Antibody mutations at an acidic loop of ribosomal protein bL21

A leucine flanked by an aspartate and a glutamate marks a loop of large ribosomal subunit protein bL21 from Ureaplasma parvum serovar 3. This loop and the strand after it form the site for an antibody Fv. All structures and binding changes described here are computed, and none has been checked by measurement.

Target sequence: MFAIFQTGGKQYKVQQGEKIYVEKLDLEVGSKISFDQVIMVEGSVGTPFVKNAVVNATVIKQGKQKKINIIKFKSKKHHLKRQGHRQPYTQLVIDSISVK

Starting Fv: VH: QLQLQESGPGLVKPSETLTLTCTVSGGSISTGFLRWVWIRQPPGKGLEWIGHIGRYIIPSYNPSLKSRVTVSVDTSKNQFSLKLNSVAATDTALYYCARSGGYTTGRAFDIWGQGTLVTVSS VL: QSALTQPASVSGSPGQSITISCTGTSSDVGYSDYVSWYQQHPGKAPELMIYKASKRPSGVSDRFSGSKSGNTASLTISGLQAEDEADYYCSSRADPNTRVFGGGTKLTVL

The two are predicted to dock like this:
Amino acid sequence: MFAIFQTGGKQYKVQQGEKIYVEKLDLEVGSKISFDQVIMVEGSVGTPFVKNAVVNATVIKQGKQKKINIIKFKSKKHHLKRQGHRQPYTQLVIDSISVK
Amino acid sequence: QLQLQESGPGLVKPSETLTLTCTVSGGSISTGFLRWVWIRQPPGKGLEWIGHIGRYIIPSYNPSLKSRVTVSVDTSKNQFSLKLNSVAATDTALYYCARSGGYTTGRAFDIWGQGTLVTVSS
Amino acid sequence: QSALTQPASVSGSPGQSITISCTGTSSDVGYSDYVSWYQQHPGKAPELMIYKASKRPSGVSDRFSGSKSGNTASLTISGLQAEDEADYYCSSRADPNTRVFGGGTKLTVL
Repeated sequence: MFAIFQTGGKQYKVQQGEKIYVEKLDLEVGSKISFDQVIMVEGSVGTPFVKNAVVNATVIKQGKQKKINIIKFKSKKHHLKRQGHRQPYTQLVIDSISVK
Repeated sequence: QLQLQESGPGLVKPSETLTLTCTVSGGSISTGFLRWVWIRQPPGKGLEWIGHIGRYIIPSYNPSLKSRVTVSVDTSKNQFSLKLNSVAATDTALYYCARSGGYTTGRAFDIWGQGTLVTVSS
Repeated sequence: QSALTQPASVSGSPGQSITISCTGTSSDVGYSDYVSWYQQHPGKAPELMIYKASKRPSGVSDRFSGSKSGNTASLTISGLQAEDEADYYCSSRADPNTRVFGGGTKLTVL
């Protein structure tokens, strides 16, 4: 059974046991969380969310993606400035998907 | 500016259920990944963490109270509540609600209500 | 009771520095810098003085400082003043989802 849920303005298709990377959540490793913005569960489509559906997860990692280079120009000085950037992420494991 | 206010009965009989409510004003209870916390202080004694709830956060409780305590949230009223079952004289205390910051702040309790005294007596 | 150990009382004279200890284990105080300190005057709610072991919130005097080494966190108050007379509590995680307080320390200014 799979579900599509929404967090951080993004949608994720998941099954129980799956590990996913989501936009950074300000939560401790080991936190147990429940997402109720479930757009679809197999057999049901929400309007906009499936009633009484939840995706339960545990935070297993807090990290940053591999460094990427960001190029900036400073006005009037015509400087080329390179910045390293690493996008923060949270890794979750999907504990369960339930619909009542 | 965000403020917290406890409300509920000042007197509860032994074996009954204590229910307290914390009203959040000047901010939304659904903001970010904050935790909304209940803490108590028996007369002349120290602070005891009871439990918390928050947006997306499954409630967690002090192990010594876990069998008797429930914390819930009502987002439409911007409130969170404490329910403590089967109270005894040892549950007499000043009860505070508080805000716990996000993970990056170390979960410090940065905003407190004024507290409400609950006495358990026949 | 609490899992964290604080002295029951400490005292000092105006202008002196005092230190209050908060001792736990490697699974709480020793786990991370997520230790906080609270001041409570009689009849008042606690107030946050130090968070993340050593950081001061806006509005807290720089006479208050915090540190941590191993399983012990410390709150130091320099230039002791009469209004510093209060009860002081430390707090830390007990696990990722629960918190615990120290037993509290009564500070007397002589």

Binder residues carry H: or L: for the heavy or light chain, and target residues have no prefix. Numbering runs sequentially along each chain and follows no antibody scheme. Each mutant is made from, and compared with, the best design so far, called the reference.

H:I57W enlarges a CDR-H2 isoleucine that only grazes L27 and K32. With it in place, the binder is predicted to underperform the reference. The mutant cannot be placed reliably on the target, so its contacts offer no explanation. Isoleucine stays.

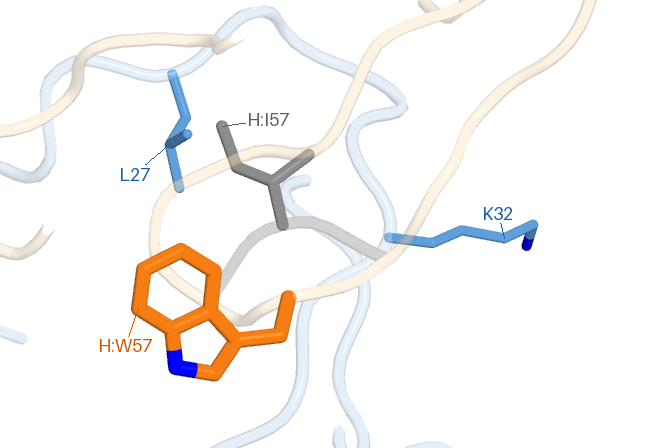
H:I57W is overlaid on the reference pose near L27 and K32, with the old side chain gray, the new one orange and target residues blue. Dashes in these pictures mark polar contacts in a single prediction; the text follows the consensus of the predictions, so the two can differ.

H:G102E adds an acid in CDR-H3, where glycine makes no consistent target contact. Predicted binding is greatly enhanced, and this mutant becomes the reference. The glutamate lies near the like-charged D26, which hardly explains a gain. Elsewhere, H:T104 now packs against D26, L:P96 meets E28, and L:R93 replaces H:R35 in a salt bridge to E28, while H:R107 loses contacts. Replacing a flexible glycine may help indirectly by reshaping the loop.

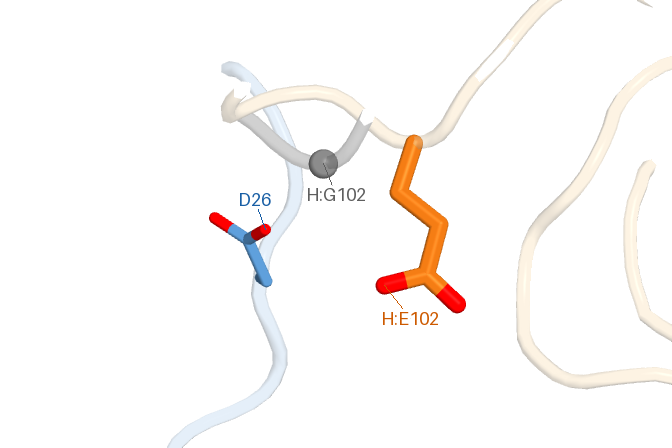
H:G102E is shown beside D26.

H:Y103F removes the hydroxyl from a CDR-H3 tyrosine lying against D26, L27 and E28. The modelled association is about as strong as in the reference, so tyrosine stays. Phenylalanine covers the same residues, suggesting that the hydroxyl adds little.

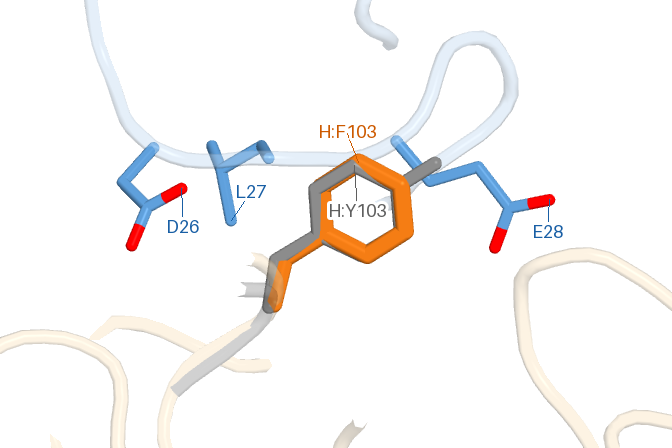
H:Y103F is shown with D26, L27 and E28.

H:F33Q puts an amide in place of a CDR-H1 ring that rests on L25 and L27. The target is expected to be bound far worse than by the reference. Glutamine packs against D26 instead of the leucines, and the salt bridge from H:R55 to D36 disappears. New hydrogen bonds from CDR-H3 to D26 apparently cannot make up for the lost hydrophobic packing.

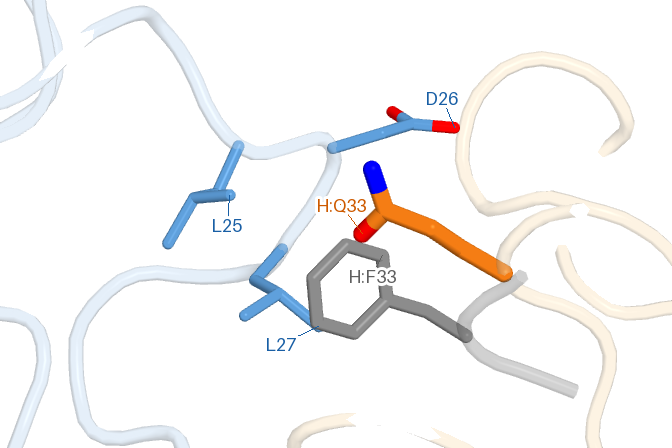
H:F33Q is shown with L25, D26 and L27.

H:T104D changes a CDR-H3 threonine that packs against D26 and hydrogen-bonds to it through both backbone and side chain. The predicted outcome, relative to the reference, is a loss. Aspartate gives up those interactions and sets a negative charge near D26. Since H:E102 is tolerated near the same acid, the missing hydrogen bonds may matter as much as repulsion.

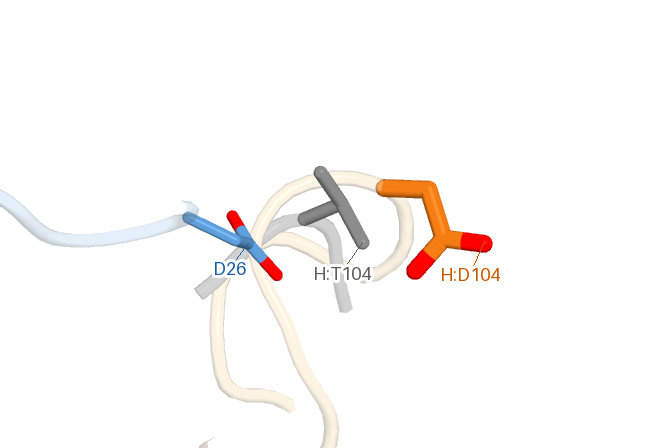
H:T104D is shown beside D26.

H:Y103K swaps the tyrosine lying across D26, L27 and E28 for a flexible, positive side chain. The binder is predicted to outperform the reference, and the mutation is carried forward. Lysine preserves the packing and adds a salt bridge to D26, while H:E102 no longer sits close to that acid. H:R35 and H:R107 take over from L:R93 in pairing with E28. Lysine probably suits this spot because its hydrocarbon stem can lie along the loop while its tip complements the charge.

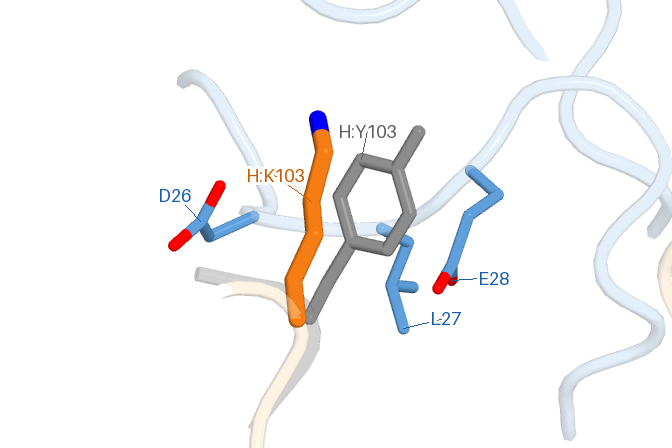
H:Y103K is shown with D26, L27 and E28.

H:F33I substitutes a smaller, branched hydrophobe for the ring, which now touches L25, D26 and L27. Computed binding is sharply reduced. Isoleucine reaches D26 and L27 but misses L25, and H:R55 again loses its bridge to D36. Hydrophobicity alone seems insufficient without the ring's reach and shape.

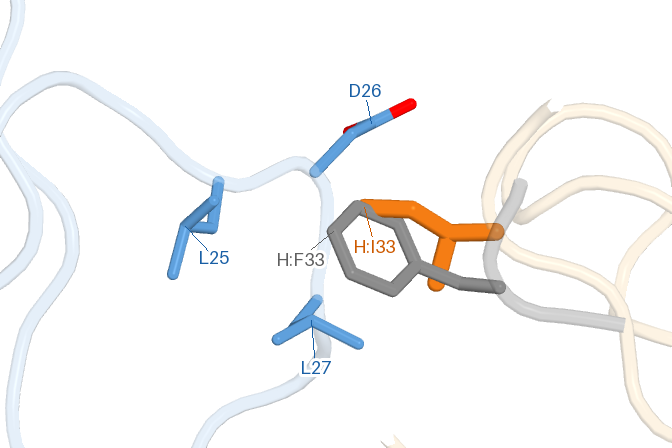
H:F33I is shown with L25, D26 and L27.

H:I58S shrinks a CDR-H2 residue that lies against K32, I33 and S34 and shares a backbone hydrogen bond with K32. The modelled association is stronger, making this mutant the reference. Serine keeps that bond and adds hydrogen bonds to the backbone of I33 and S34 and to the S34 side chain. In the light chain, L:P96 gains contact with V29 and L:N97 with S31. A small hydroxyl-bearing residue appears to suit the polar groups along this strand.

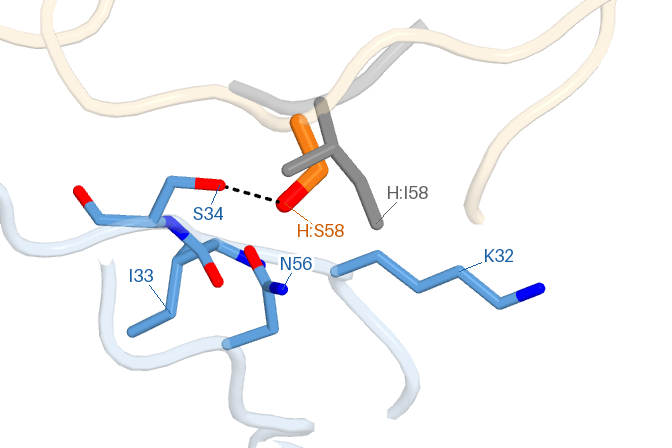
H:I58S is shown with K32, I33, S34 and N56.

H:R107G removes a CDR-H3 side chain that forms a salt bridge with E28. The target is expected to be bound less well than by the reference. Glycine makes no lasting contact, and H:R35 also loses its bridge to E28. L:R93 pairs with the glutamate instead, but apparently does not compensate fully.

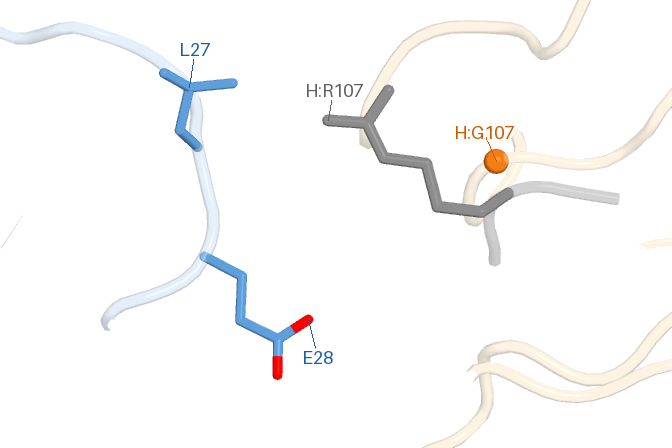
H:R107G is shown with L27 and E28.

L:N97A trims a CDR-L3 asparagine that hydrogen-bonds to the backbone of G30 and K32 and rests against S31 and K32. Against the reference, the computed result is a loss. Alanine retains only the packing on K32, which suggests that the amide's bonds to the target backbone are valuable.

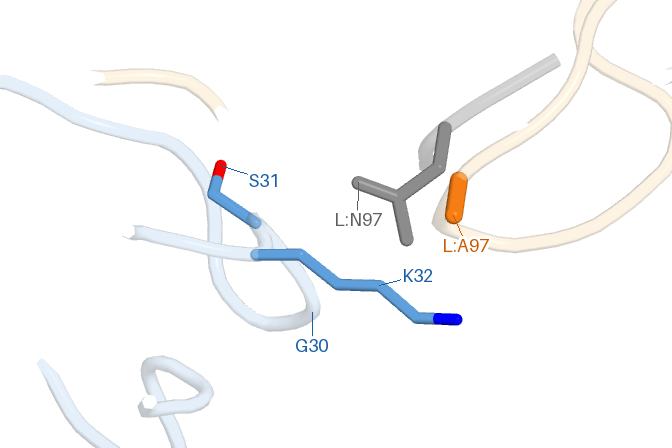
L:N97A is shown with G30, S31 and K32.

H:S60Y introduces a large ring at a CDR-H2 serine that just brushes K32. The binder is predicted to fall far short of the reference. Tyrosine does pack against K32, but H:R55 loses its bridge to D36 and L:P96 leaves V29. The added bulk may shift the binder, buying a local contact at the expense of others.

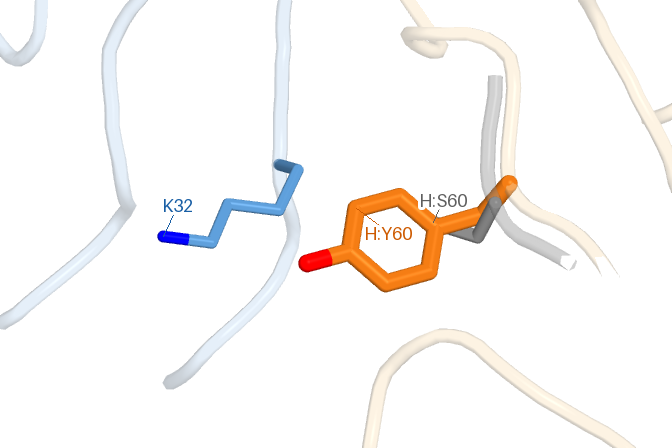
H:S60Y is shown beside K32.

H:R107N replaces the arginine paired with E28 by a shorter, neutral amide. Predicted binding is reduced. Asparagine finds no stable partner on the target, and the bridges from H:R35 to E28 and H:K103 to D26 vanish, although L:R93 again pairs with E28. Together with the glycine mutant, this points to a need for length and positive charge.

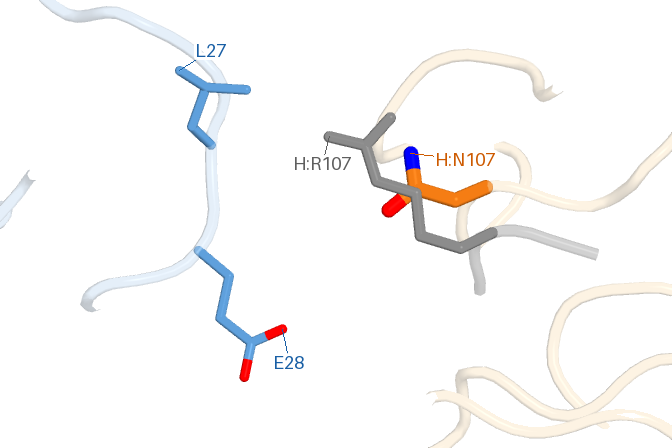
H:R107N is shown with L27 and E28.

H:F33N puts a short polar residue where phenylalanine spans L25, D26 and L27. The modelled association is much weaker than in the reference. Asparagine touches L27 and hydrogen-bonds to the D26 backbone, but misses L25. Glutamine and isoleucine miss it too, so covering both leucines is probably what sets phenylalanine apart.

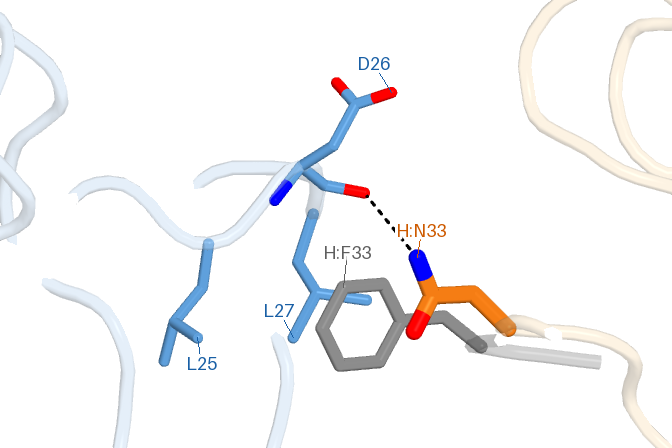
H:F33N is shown with L25, D26 and L27.

H:K103R exchanges one base for another where lysine lies along D26, L27 and E28 and forms a salt bridge with D26. The target is expected to be bound about as well as by the reference, and lysine stays. Arginine reproduces these contacts, suggesting that either long, positive side chain will serve.

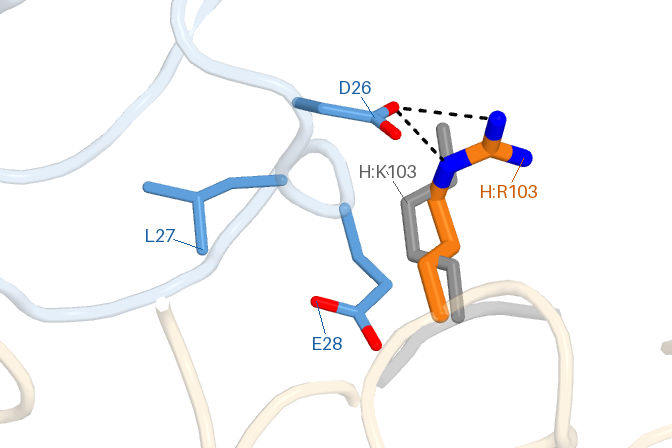
H:K103R is shown with D26, L27 and E28.

H:S58V places a small hydrophobe where serine hydrogen-bonds along K32, I33 and S34. The predicted outcome is a loss against the reference. Valine packs along the strand and keeps the backbone bond to K32, much as isoleucine does, but lacks the bonds to I33 and S34. Serine's advantage therefore seems to involve its hydroxyl.

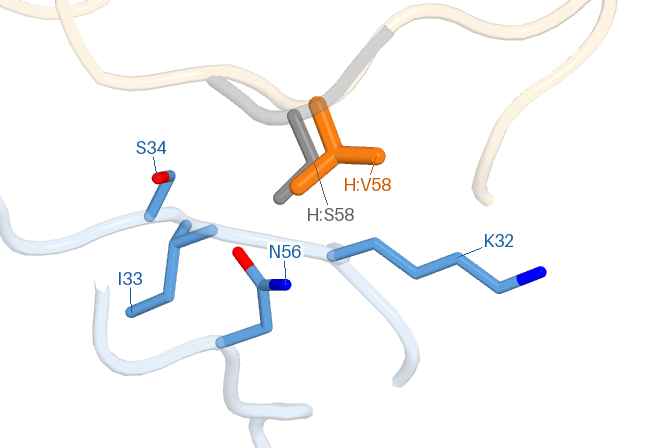
H:S58V is shown with K32, I33, S34 and N56.

L:P96Y replaces a CDR-L3 proline nestled against V29 and G30. With tyrosine there, the binder is predicted to underperform the reference. The ring touches only G30, while L:N97 loses its packing on S31 and H:S58 its packing on I33. Compact, rigid proline may both fit this surface and position its neighbor.

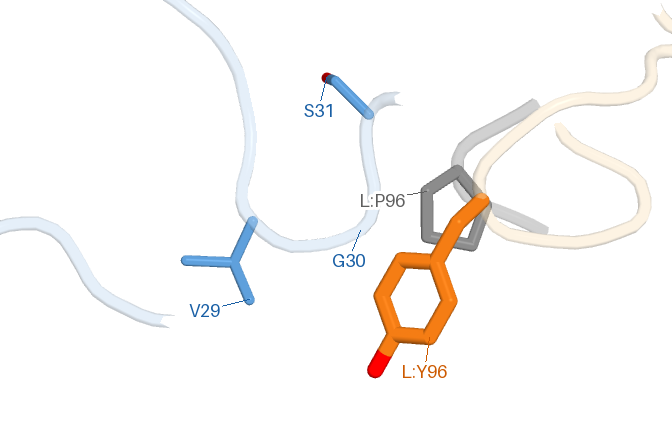
L:P96Y is shown with V29, G30 and S31.

L:N97D converts the amide bonded to the G30 and K32 backbone into a similarly sized acid. Computed binding is reduced. Aspartate only skims G30, S31 and K32, and new hydrogen bonds from H:R35 to S31 and L:R93 to the V29 backbone do not appear to compensate. Like alanine, aspartate lacks a side-chain hydrogen-bond donor, a likely reason that both fall short.

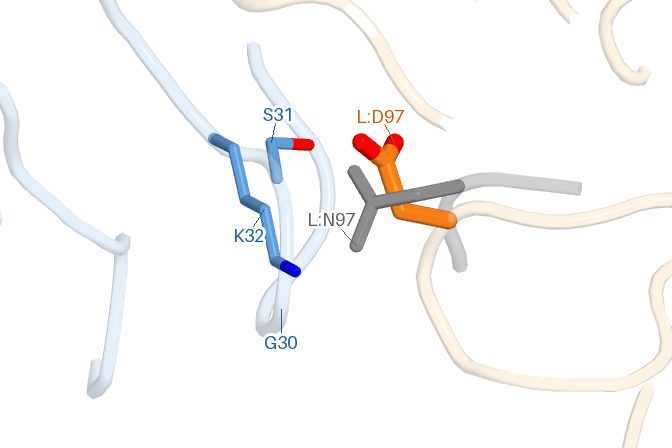
L:N97D is shown with G30, S31 and K32.

The best design overall is H:I58S/H:G102E/H:Y103K. It is predicted to bind far better than the starting Fv, and its interface is modelled with confidence.

Final Fv: VH: QLQLQESGPGLVKPSETLTLTCTVSGGSISTGFLRWVWIRQPPGKGLEWIGHIGRYISPSYNPSLKSRVTVSVDTSKNQFSLKLNSVAATDTALYYCARSGEKTTGRAFDIWGQGTLVTVSS VL: QSALTQPASVSGSPGQSITISCTGTSSDVGYSDYVSWYQQHPGKAPELMIYKASKRPSGVSDRFSGSKSGNTASLTISGLQAEDEADYYCSSRADPNTRVFGGGTKLTVL

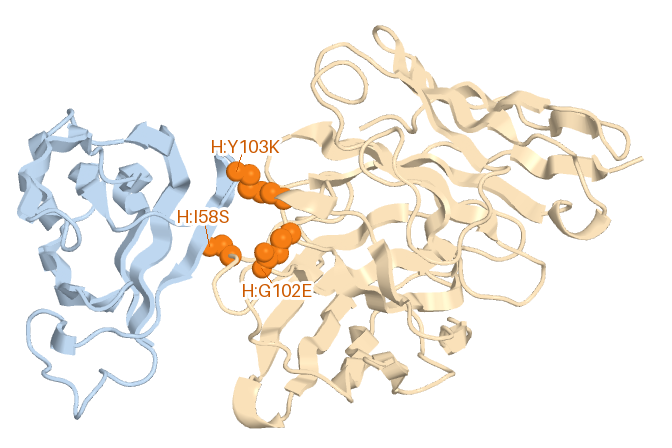
The whole final complex shows the target in pale blue and the binder in pale orange, with the side chains of H:I58S/H:G102E/H:Y103K as orange spheres.

At the target's loop, the predictions favor hydrophobic cover for the leucines and positive partners for the acids. That means phenylalanine at H:33 spanning L25 and L27, lysine or arginine at H:103 pairing with D26, and arginine at H:107 joining H:R35 and L:Y34 around E28. Threonine is preferred to aspartate at H:104. Glutamate is strongly preferred to glycine at H:102, although its own contacts do not show why.

Toward and along the strand, the predictions favor compact residues that fit against the target backbone: serine at H:58 and asparagine at L:97 for hydrogen bonds, and proline at L:96 for packing. H:Y56 adds a backbone bond to S34, and H:R55 pairs with D36 just beyond. The changes to avoid are smaller or polar replacements for H:F33, loss of the charge at H:107, loss of the side-chain donors at H:58 and L:97, and bulky aromatics at H:57, H:60 or L:96.